The target is an OmpR family DNA-binding response regulator from Actinomycetes, possibly a single domain of it.

Target sequence: MRALLRRHDDGPPTLDLGERWLDVAGRRVVGGAEGPVELSGRECQLLHLFASHPRHVLTRDELRRRVFEDADSPGAVDTYVYYLRRKLGRGVVRTVRGLGYQMGSA

Starting antibody Fv, numbered sequentially along each chain: VH: QVQLVETGGGLVQPGGSLRLSCEASEITFSDYWMTWVRQAPGKGLEWVSLIPPIGNSYLSDSLKGRFTVSRDNSKNTMNLEMNSLRAGDTAVYYCARVRIEDDYYIDVWGQGTTVTVSS VL: AIQLTQSPSSLSASVGDRVTITCQATHDTGYPPNWYQQKPGKAPKLLIYDNSRLHTGVPSRFSGSGFGTTFTFTISSLQPEDIATYFCHQIDPDPSIFGPGTKVEIK

The predicted pose of the binder on its target:
Amino acid sequence: MRALLRRHDDGPPTLDLGERWLDVAGRRVVGGAEGPVELSGRECQLLHLFASHPRHVLTRDELRRRVFEDADSPGAVDTYVYYLRRKLGRGVVRTVRGLGYQMGSA
Amino acid sequence: QVQLVETGGGLVQPGGSLRLSCEASEITFSDYWMTWVRQAPGKGLEWVSLIPPIGNSYLSDSLKGRFTVSRDNSKNTMNLEMNSLRAGDTAVYYCARVRIEDDYYIDVWGQGTTVTVSS
Amino acid sequence: AIQLTQSPSSLSASVGDRVTITCQATHDTGYPPNWYQQKPGKAPKLLIYDNSRLHTGVPSRFSGSGFGTTFTFTISSLQPEDIATYFCHQIDPDPSIFGPGTKVEIK
């Protein structure tokens, strides 16, 4: 699947998740059978990061540095992965035991 | 080892209120999701509530409006406020630790505290 | 929301027997089941998580398997200390749900 070409921030950014699409500006996942799924800011940032690096296993430390701040709970990464799975299905993010998380099927 | 101790159970009249507490020791409490699960006499396990380290809690639909769950990470405690109690709320109430790193499961259970609602 | 059933609701078996308990969900949530043991008068205890993974310290005679909406829990050789009620557990997108339990006794 060829990645979408992005214009200089002028167009609506969407990322292909497989059978659904991430609308980053709108903070929602679209194209599913039950209509748009609204995401919080942190949920959207997290999913955006996974969708932008679909073949990489991102460690908890790396996810914390890129998406969360020091004031967030140490368990915030696992918490927001749970939120994504709750909203989008368990398979949206894959656990790689001992390493971290990876973009799954959405 | 990790210990969870529930307190606050007792006998209460219908329509009354109770506050249950769960105190955790030997863990970094602020890292973990916590849950309340209850068991009526002779019955199975029933999920009551779930509370993440941060963010919004979740309550069983049948208990919304009557029960509230909260936590105080500085005191290593989770609380269950129970209002408008009914005979059907009679149960042993367990607090428990939830693991979500790999998947969702409950790995540590407290001993439970008994709530009896009778006239 | 998901509903879980367990079969049988109770059973009686001899020491050394193979015991199998089935948990059935009304639909596939994508989440694997967990299994808990509750001995009389005690709090529940985790035995198996993620469908088939043994929790630390759990004897190897316990196992889990299955996929989709049907899951099985097996005690390969029943021991006297295995007298308990066994519950399956699964996540629906909102609540977590327990099966009604299977009571296991020794003949």

All structures and binding effects described here are predicted by computation rather than measured.

VH I100L with VH D103A, both in CDR-H3, is predicted to be deleterious. VH residue 100 shifts from target Asp78 to target Tyr82. Alanine cannot keep the salt bridge from VH Asp103 to target Arg90, and VL Asp50 also loses its bridge to target Arg97. The lost charge pairs probably matter, and the starting design remains the baseline.

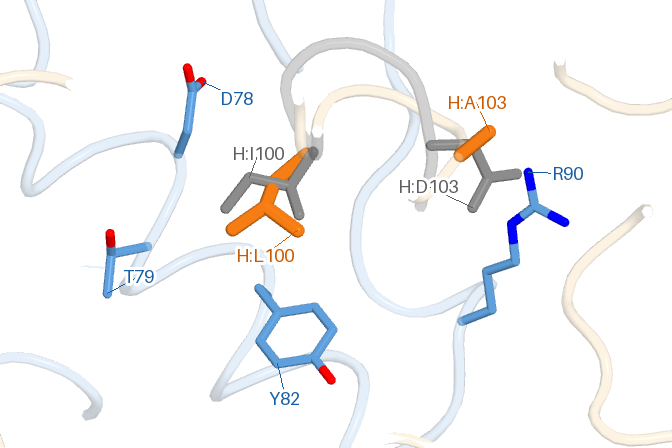
VH I100L and D103A near target Asp78, Tyr82 and Arg90, with old side chains gray, new ones orange and target residues blue. Dashes in these pictures mark polar contacts in a single prediction; the text counts only contacts that most of the models share.

Combining VH Y58M, VH D102N and VL D94W ranks lower. In the baseline, VH Tyr58 lies against target Tyr83 and Arg86, while VH Asp102 and VL Asp94 pair with target Arg97 and Arg86, respectively. Removing both acids may be costly, but the variant cannot be placed reliably on the target.

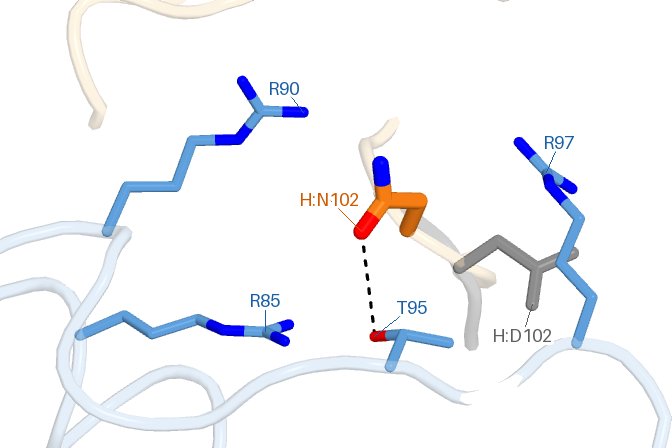
VH D102N with target Arg85, Arg90, Thr95 and Arg97.

VH P52Y and VH I54D, in CDR-H2, come out ahead in the prediction. The proline only grazes the target, whereas tyrosine packs against its helical residues Thr79, Tyr82 and Tyr83, plausibly filling unused space. VH Asp54 gives up isoleucine's contact with target Ser73 and hydrogen-bonds to target Tyr83. Elsewhere, VH Asp102 gains a salt bridge to target Arg60, and VH Asp103 loses its bridge to target Arg90. Both replacements enter the baseline.

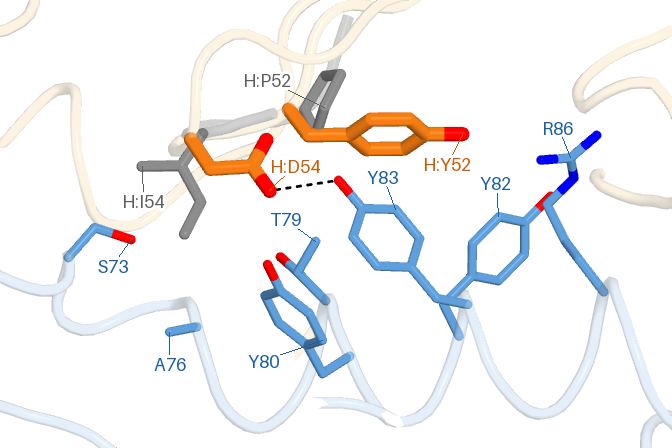
VH P52Y and I54D with target Ser73, Thr79, Tyr82 and Tyr83.

With VH P53L and VH I100R, predicted binding is much weaker, and no dependable pose emerges. VH Pro53 has little target contact but may shape CDR-H2, while VH Ile100 rests on target Asp78. An arginine beside that acid looks attractive, yet this pair shows no benefit.

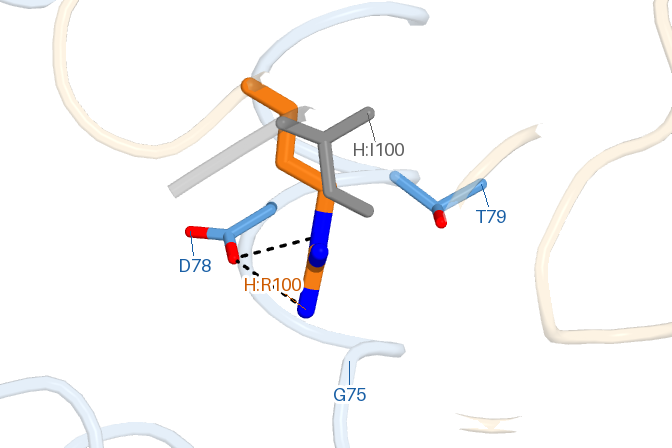
VH I100R with target Gly75, Asp78 and Thr79.

A variant carrying VH Y58D, E101K and D103Y is predicted to be beneficial. At VH 58, a salt bridge to target Arg86 replaces packing and a hydrogen bond. VH Lys101 lies against target Arg60, without the glutamate's backbone-mediated hydrogen bonds to target Arg60 and Tyr101. VH Tyr103 packs against target Arg97, where the aspartate formed a salt bridge. The new charge pair at VH 58 may drive the gain, but its effect is not isolated. All three replacements are carried forward.

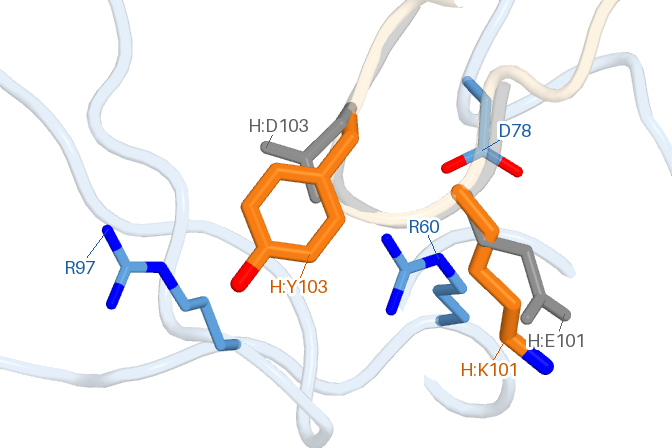
VH E101K and D103Y with target Arg60, Asp78 and Arg97.

VH Y52W plus VH Y104F ranks far lower. In the baseline, VH Tyr52 covers the target helix and hydrogen-bonds to target Arg86, while VH Tyr104 in CDR-H3 packs on target Tyr82 and hydrogen-bonds to target Arg85. Both replacements keep a ring but remove a hydroxyl, and tryptophan adds bulk. Without a trustworthy pose, the cause stays uncertain.

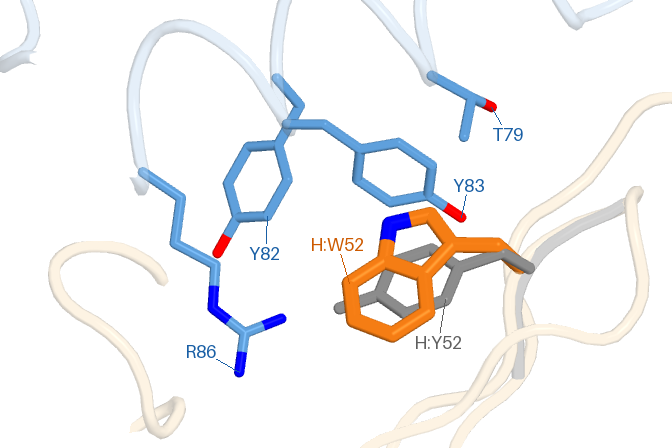
VH Y52W with target Thr79, Tyr82, Tyr83 and Arg86.

Pairing VH Y52I with VH N56L in CDR-H2 is much less likely to bind, by the model. Again no reliable complex is predicted. VH Asn56 only skims target Tyr83, so suspicion falls on the loss of VH Tyr52, whose flat ring a branched side chain may mimic poorly.

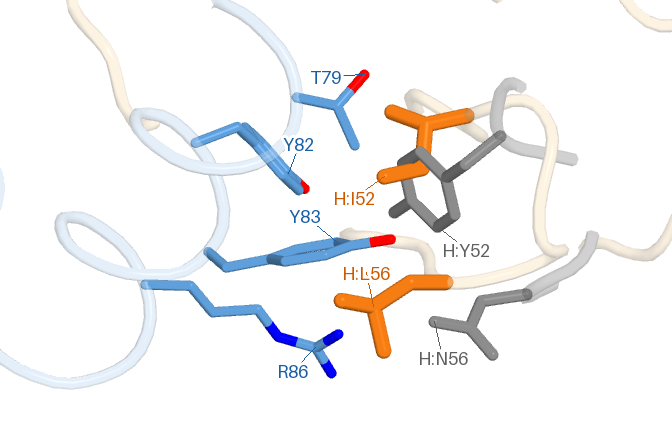
VH Y52I and N56L with target Thr79, Tyr82, Tyr83 and Arg86.

VH K101R and VH Y104D come out behind in the prediction. The arginine adds a salt bridge to target Asp78 and a hydrogen bond to the backbone of target Pro74, but brings its positive charge close to target Arg60. VH Asp104 keeps neither of tyrosine's contacts with target Tyr82 and Arg85. Repulsion and lost packing may outweigh the new bonds.

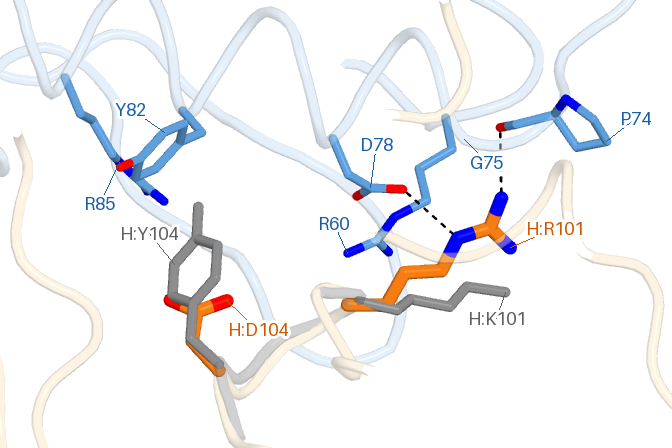
VH K101R and Y104D with target Arg60, Pro74, Asp78, Tyr82 and Arg85.

Predicted binding is weaker for VH D102F together with VL Y31D and VL D92W. Phenylalanine spreads over target Thr95 and Leu99 to Tyr101, but forfeits aspartate's salt bridge to target Arg60 and hydrogen bond to the target Gly98 backbone. In CDR-L1, VL Asp31 largely loses tyrosine's packing on target Arg90. In CDR-L3, VL Trp92 trades a backbone hydrogen bond to target Tyr82 for packing on target Tyr82, Arg85 and Arg90. The added aromatic contact apparently does not cover the losses.

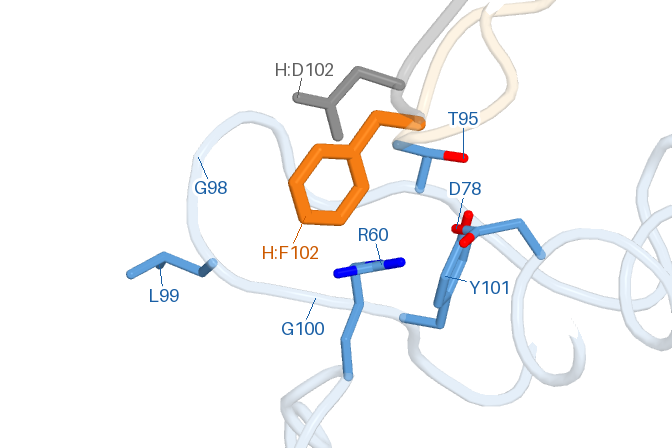
VH D102F with target Arg60, Thr95, Gly98 and Tyr101.

The model finds VH Y52S with VH Y104V strongly deleterious. Serine hydrogen-bonds to target Tyr83 but no longer covers target Thr79 and Tyr82, and valine makes no lasting contact. VH Trp33 and Leu50 pick up packing on the helix, seemingly too little to replace the two rings.

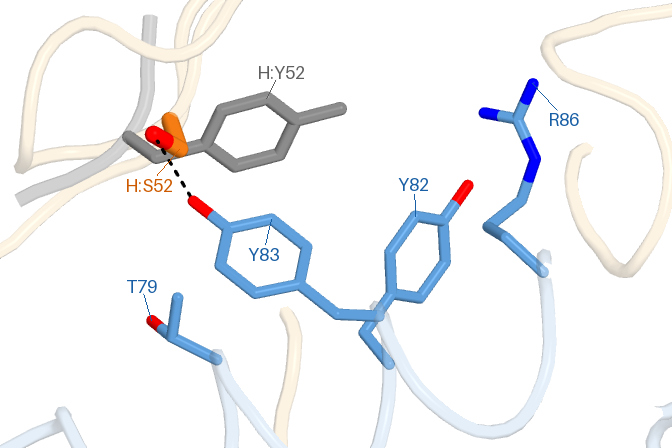
VH Y52S with target Thr79, Tyr82, Tyr83 and Arg86.

VH Y103D with VL Y31W ranks higher. The restored VH Asp103 forms a salt bridge with target Arg97 in place of tyrosine's packing. Where VL Tyr31 packs only on target Arg90, the broader tryptophan also reaches target Tyr82 and Arg85, and VL Pro32 now meets target Arg90. Aromatic faces suit arginine's flat, charged tip, so either replacement could help. Both join the baseline.

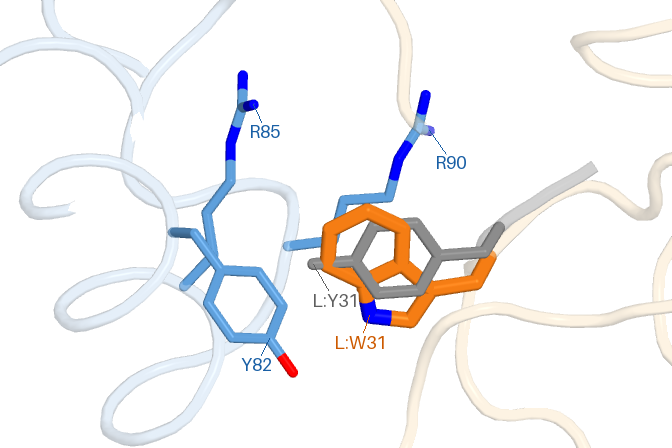
VL Y31W with target Tyr82, Arg85 and Arg90.

VH Y52G with the reversion VL W31Y is less likely to bind, by the model. Glycine loses the packing on target Thr79, Tyr82 and Tyr83, and VL Tyr31 retreats to target Arg90 alone. Both reduce coverage of target Tyr82, a plausible reason for the decline.

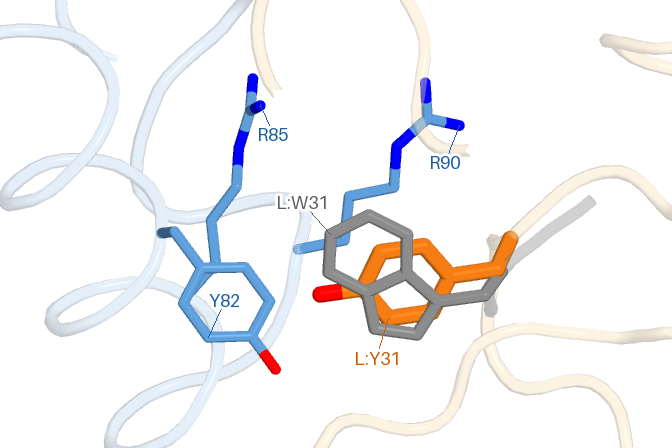
VL W31Y with target Tyr82, Arg85 and Arg90.

The pair VH D102N and VL D92N is predicted to be neutral, and the baseline stands. VH Asn102 still packs on target Thr95 and Arg97 but loses the bonds to target Arg60 and Gly98. VL Asn92, where aspartate has little contact, gains a backbone hydrogen bond to target Tyr82. Either the effects cancel, or the charge at VH 102 is dispensable here.

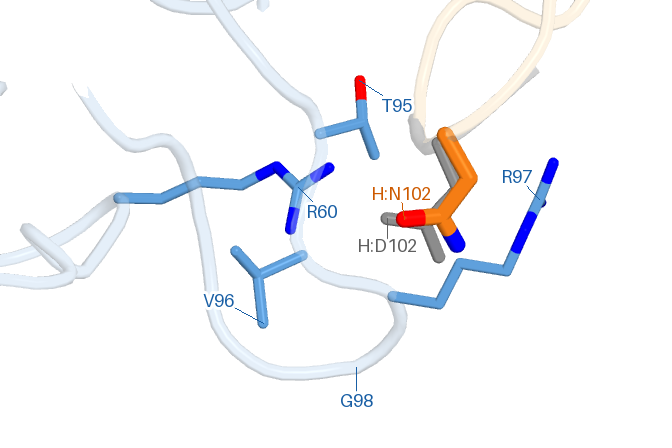
VH D102N with target Arg60, Thr95, Arg97 and Gly98.

VH K101D plus VH D102L falls far behind in the prediction. VH Asp101 loses lysine's packing on target Arg60 and forms no salt bridge in return. VH Leu102 packs on target Arg60, Thr95, Gly100 and Tyr101, but abandons target Arg97 and Gly98. Since asparagine was tolerated there, lost charge alone is an unlikely explanation; a larger nonpolar side chain, or the change at VH 101, may be the problem.

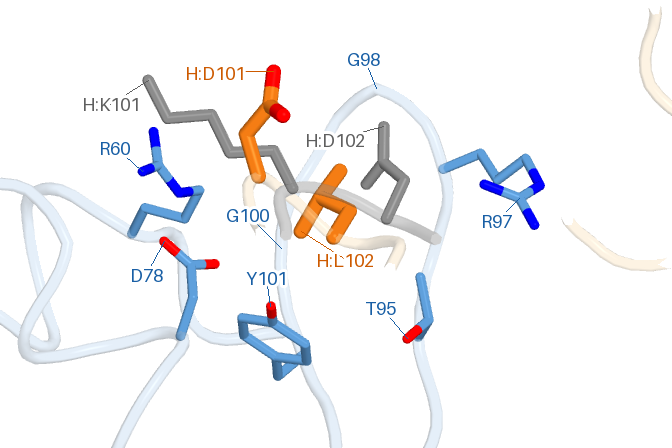
VH K101D and D102L with target Arg60, Asp78, Thr95, Arg97 and Tyr101.

For VH D103L with VL R53E in CDR-L2, predicted binding is weaker. Leucine reduces the salt bridge with target Arg97 to simple packing. VL Arg53 packs on that same arginine despite their like charges, and although glutamate removes the repulsion, it makes no steady contact. The net loss of contact with target Arg97 probably explains the result.

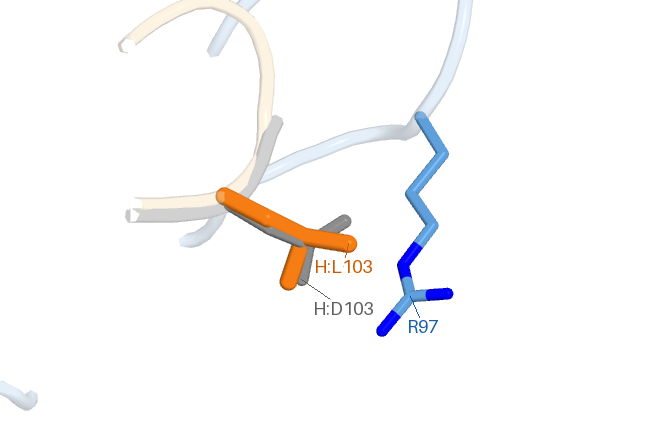
VH D103L with target Arg97.

VH Y104H combined with VL D92N ranks about level with the baseline, which is retained. Histidine preserves packing on target Tyr82 without the hydrogen bond to target Arg85, and VL Asn92 moves from marginal contact to packing on target Tyr82. This suggests that the ring at VH 104 matters more than the hydroxyl.

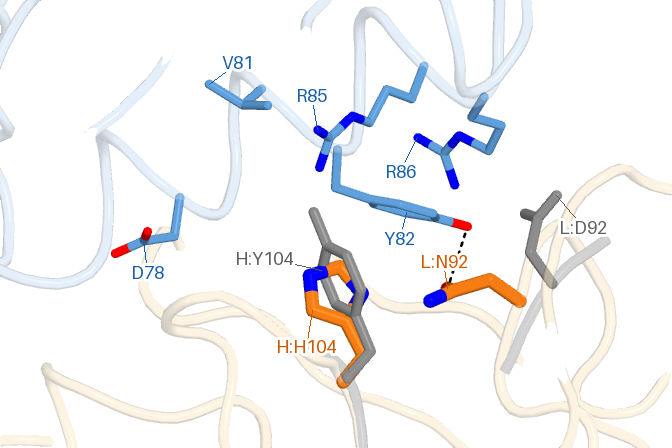
VH Y104H and VL D92N with target Tyr82, Arg85 and Arg86.

VH Y52D and VH Y104P are predicted to be highly deleterious together. VH Asp52 touches target Thr79 and hydrogen-bonds to target Tyr83, but leaves target Tyr82. Proline still contacts target Tyr82, though it loses the bond to target Arg85 and may distort CDR-H3. VH Ser30, Asp54 and Asp102 also lose polar contacts, suggesting a wider disturbance.

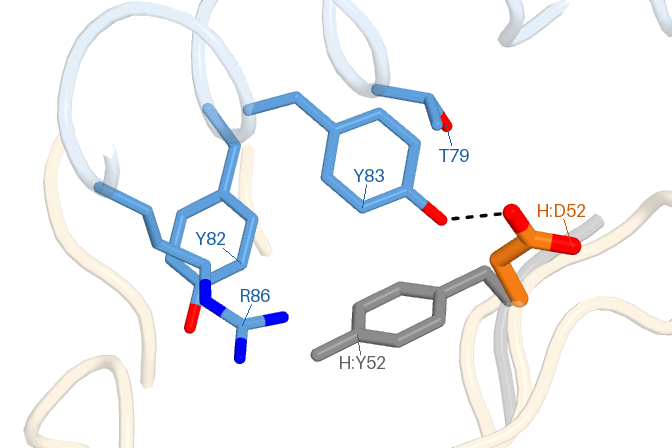
VH Y52D with target Thr79, Tyr82, Tyr83 and Arg86.

The best design overall carries VH P52Y, I54D, Y58D and E101K with VL Y31W, while VH 103 is back to aspartate. It ranks far above the start, and its interface is predicted with confidence.

Final sequence: VH: QVQLVETGGGLVQPGGSLRLSCEASEITFSDYWMTWVRQAPGKGLEWVSLIYPDGNSDLSDSLKGRFTVSRDNSKNTMNLEMNSLRAGDTAVYYCARVRIKDDYYIDVWGQGTTVTVSS VL: AIQLTQSPSSLSASVGDRVTITCQATHDTGWPPNWYQQKPGKAPKLLIYDNSRLHTGVPSRFSGSGFGTTFTFTISSLQPEDIATYFCHQIDPDPSIFGPGTKVEIK

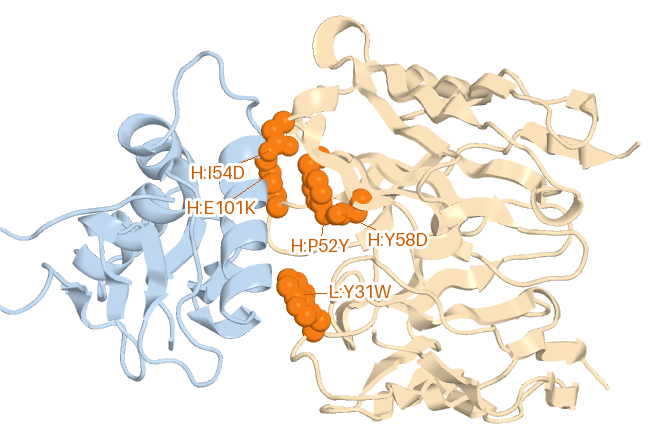
The final complex, with the target pale blue, the binder pale orange and side chains that differ from the start as orange spheres.

The predictions favor aromatic coverage of the target helix around Thr79, Tyr82 and Tyr83. VH Trp33, VH Tyr52, VL Trp31 and a tyrosine or histidine at VH 104 all meet target Tyr82, with VL Trp31 extending to target Arg85 and Arg90. Polar VH Asp54 and Asn56 hydrogen-bond to target Tyr83.

Around this patch, the predictions favor acids facing the target's arginines: VH Asp58 for Arg86, VH Asp103 for Arg97, VL Asp50 for Arg90 and Arg97, and VH Asp102 for Arg60, though asparagine can serve at VH 102. Charge matching is not enough, since the best design also packs VH Lys101 against target Arg60 and VL Arg53 against target Arg97.

Because replacements always came in groups, these preferences are inferences. The predictions argue against replacing VH Tyr52 or Ile100, putting nonaromatic residues at VH 104, shrinking VL Trp31, placing bulky nonpolar residues at VH 102, or using aliphatic ones at VH 103.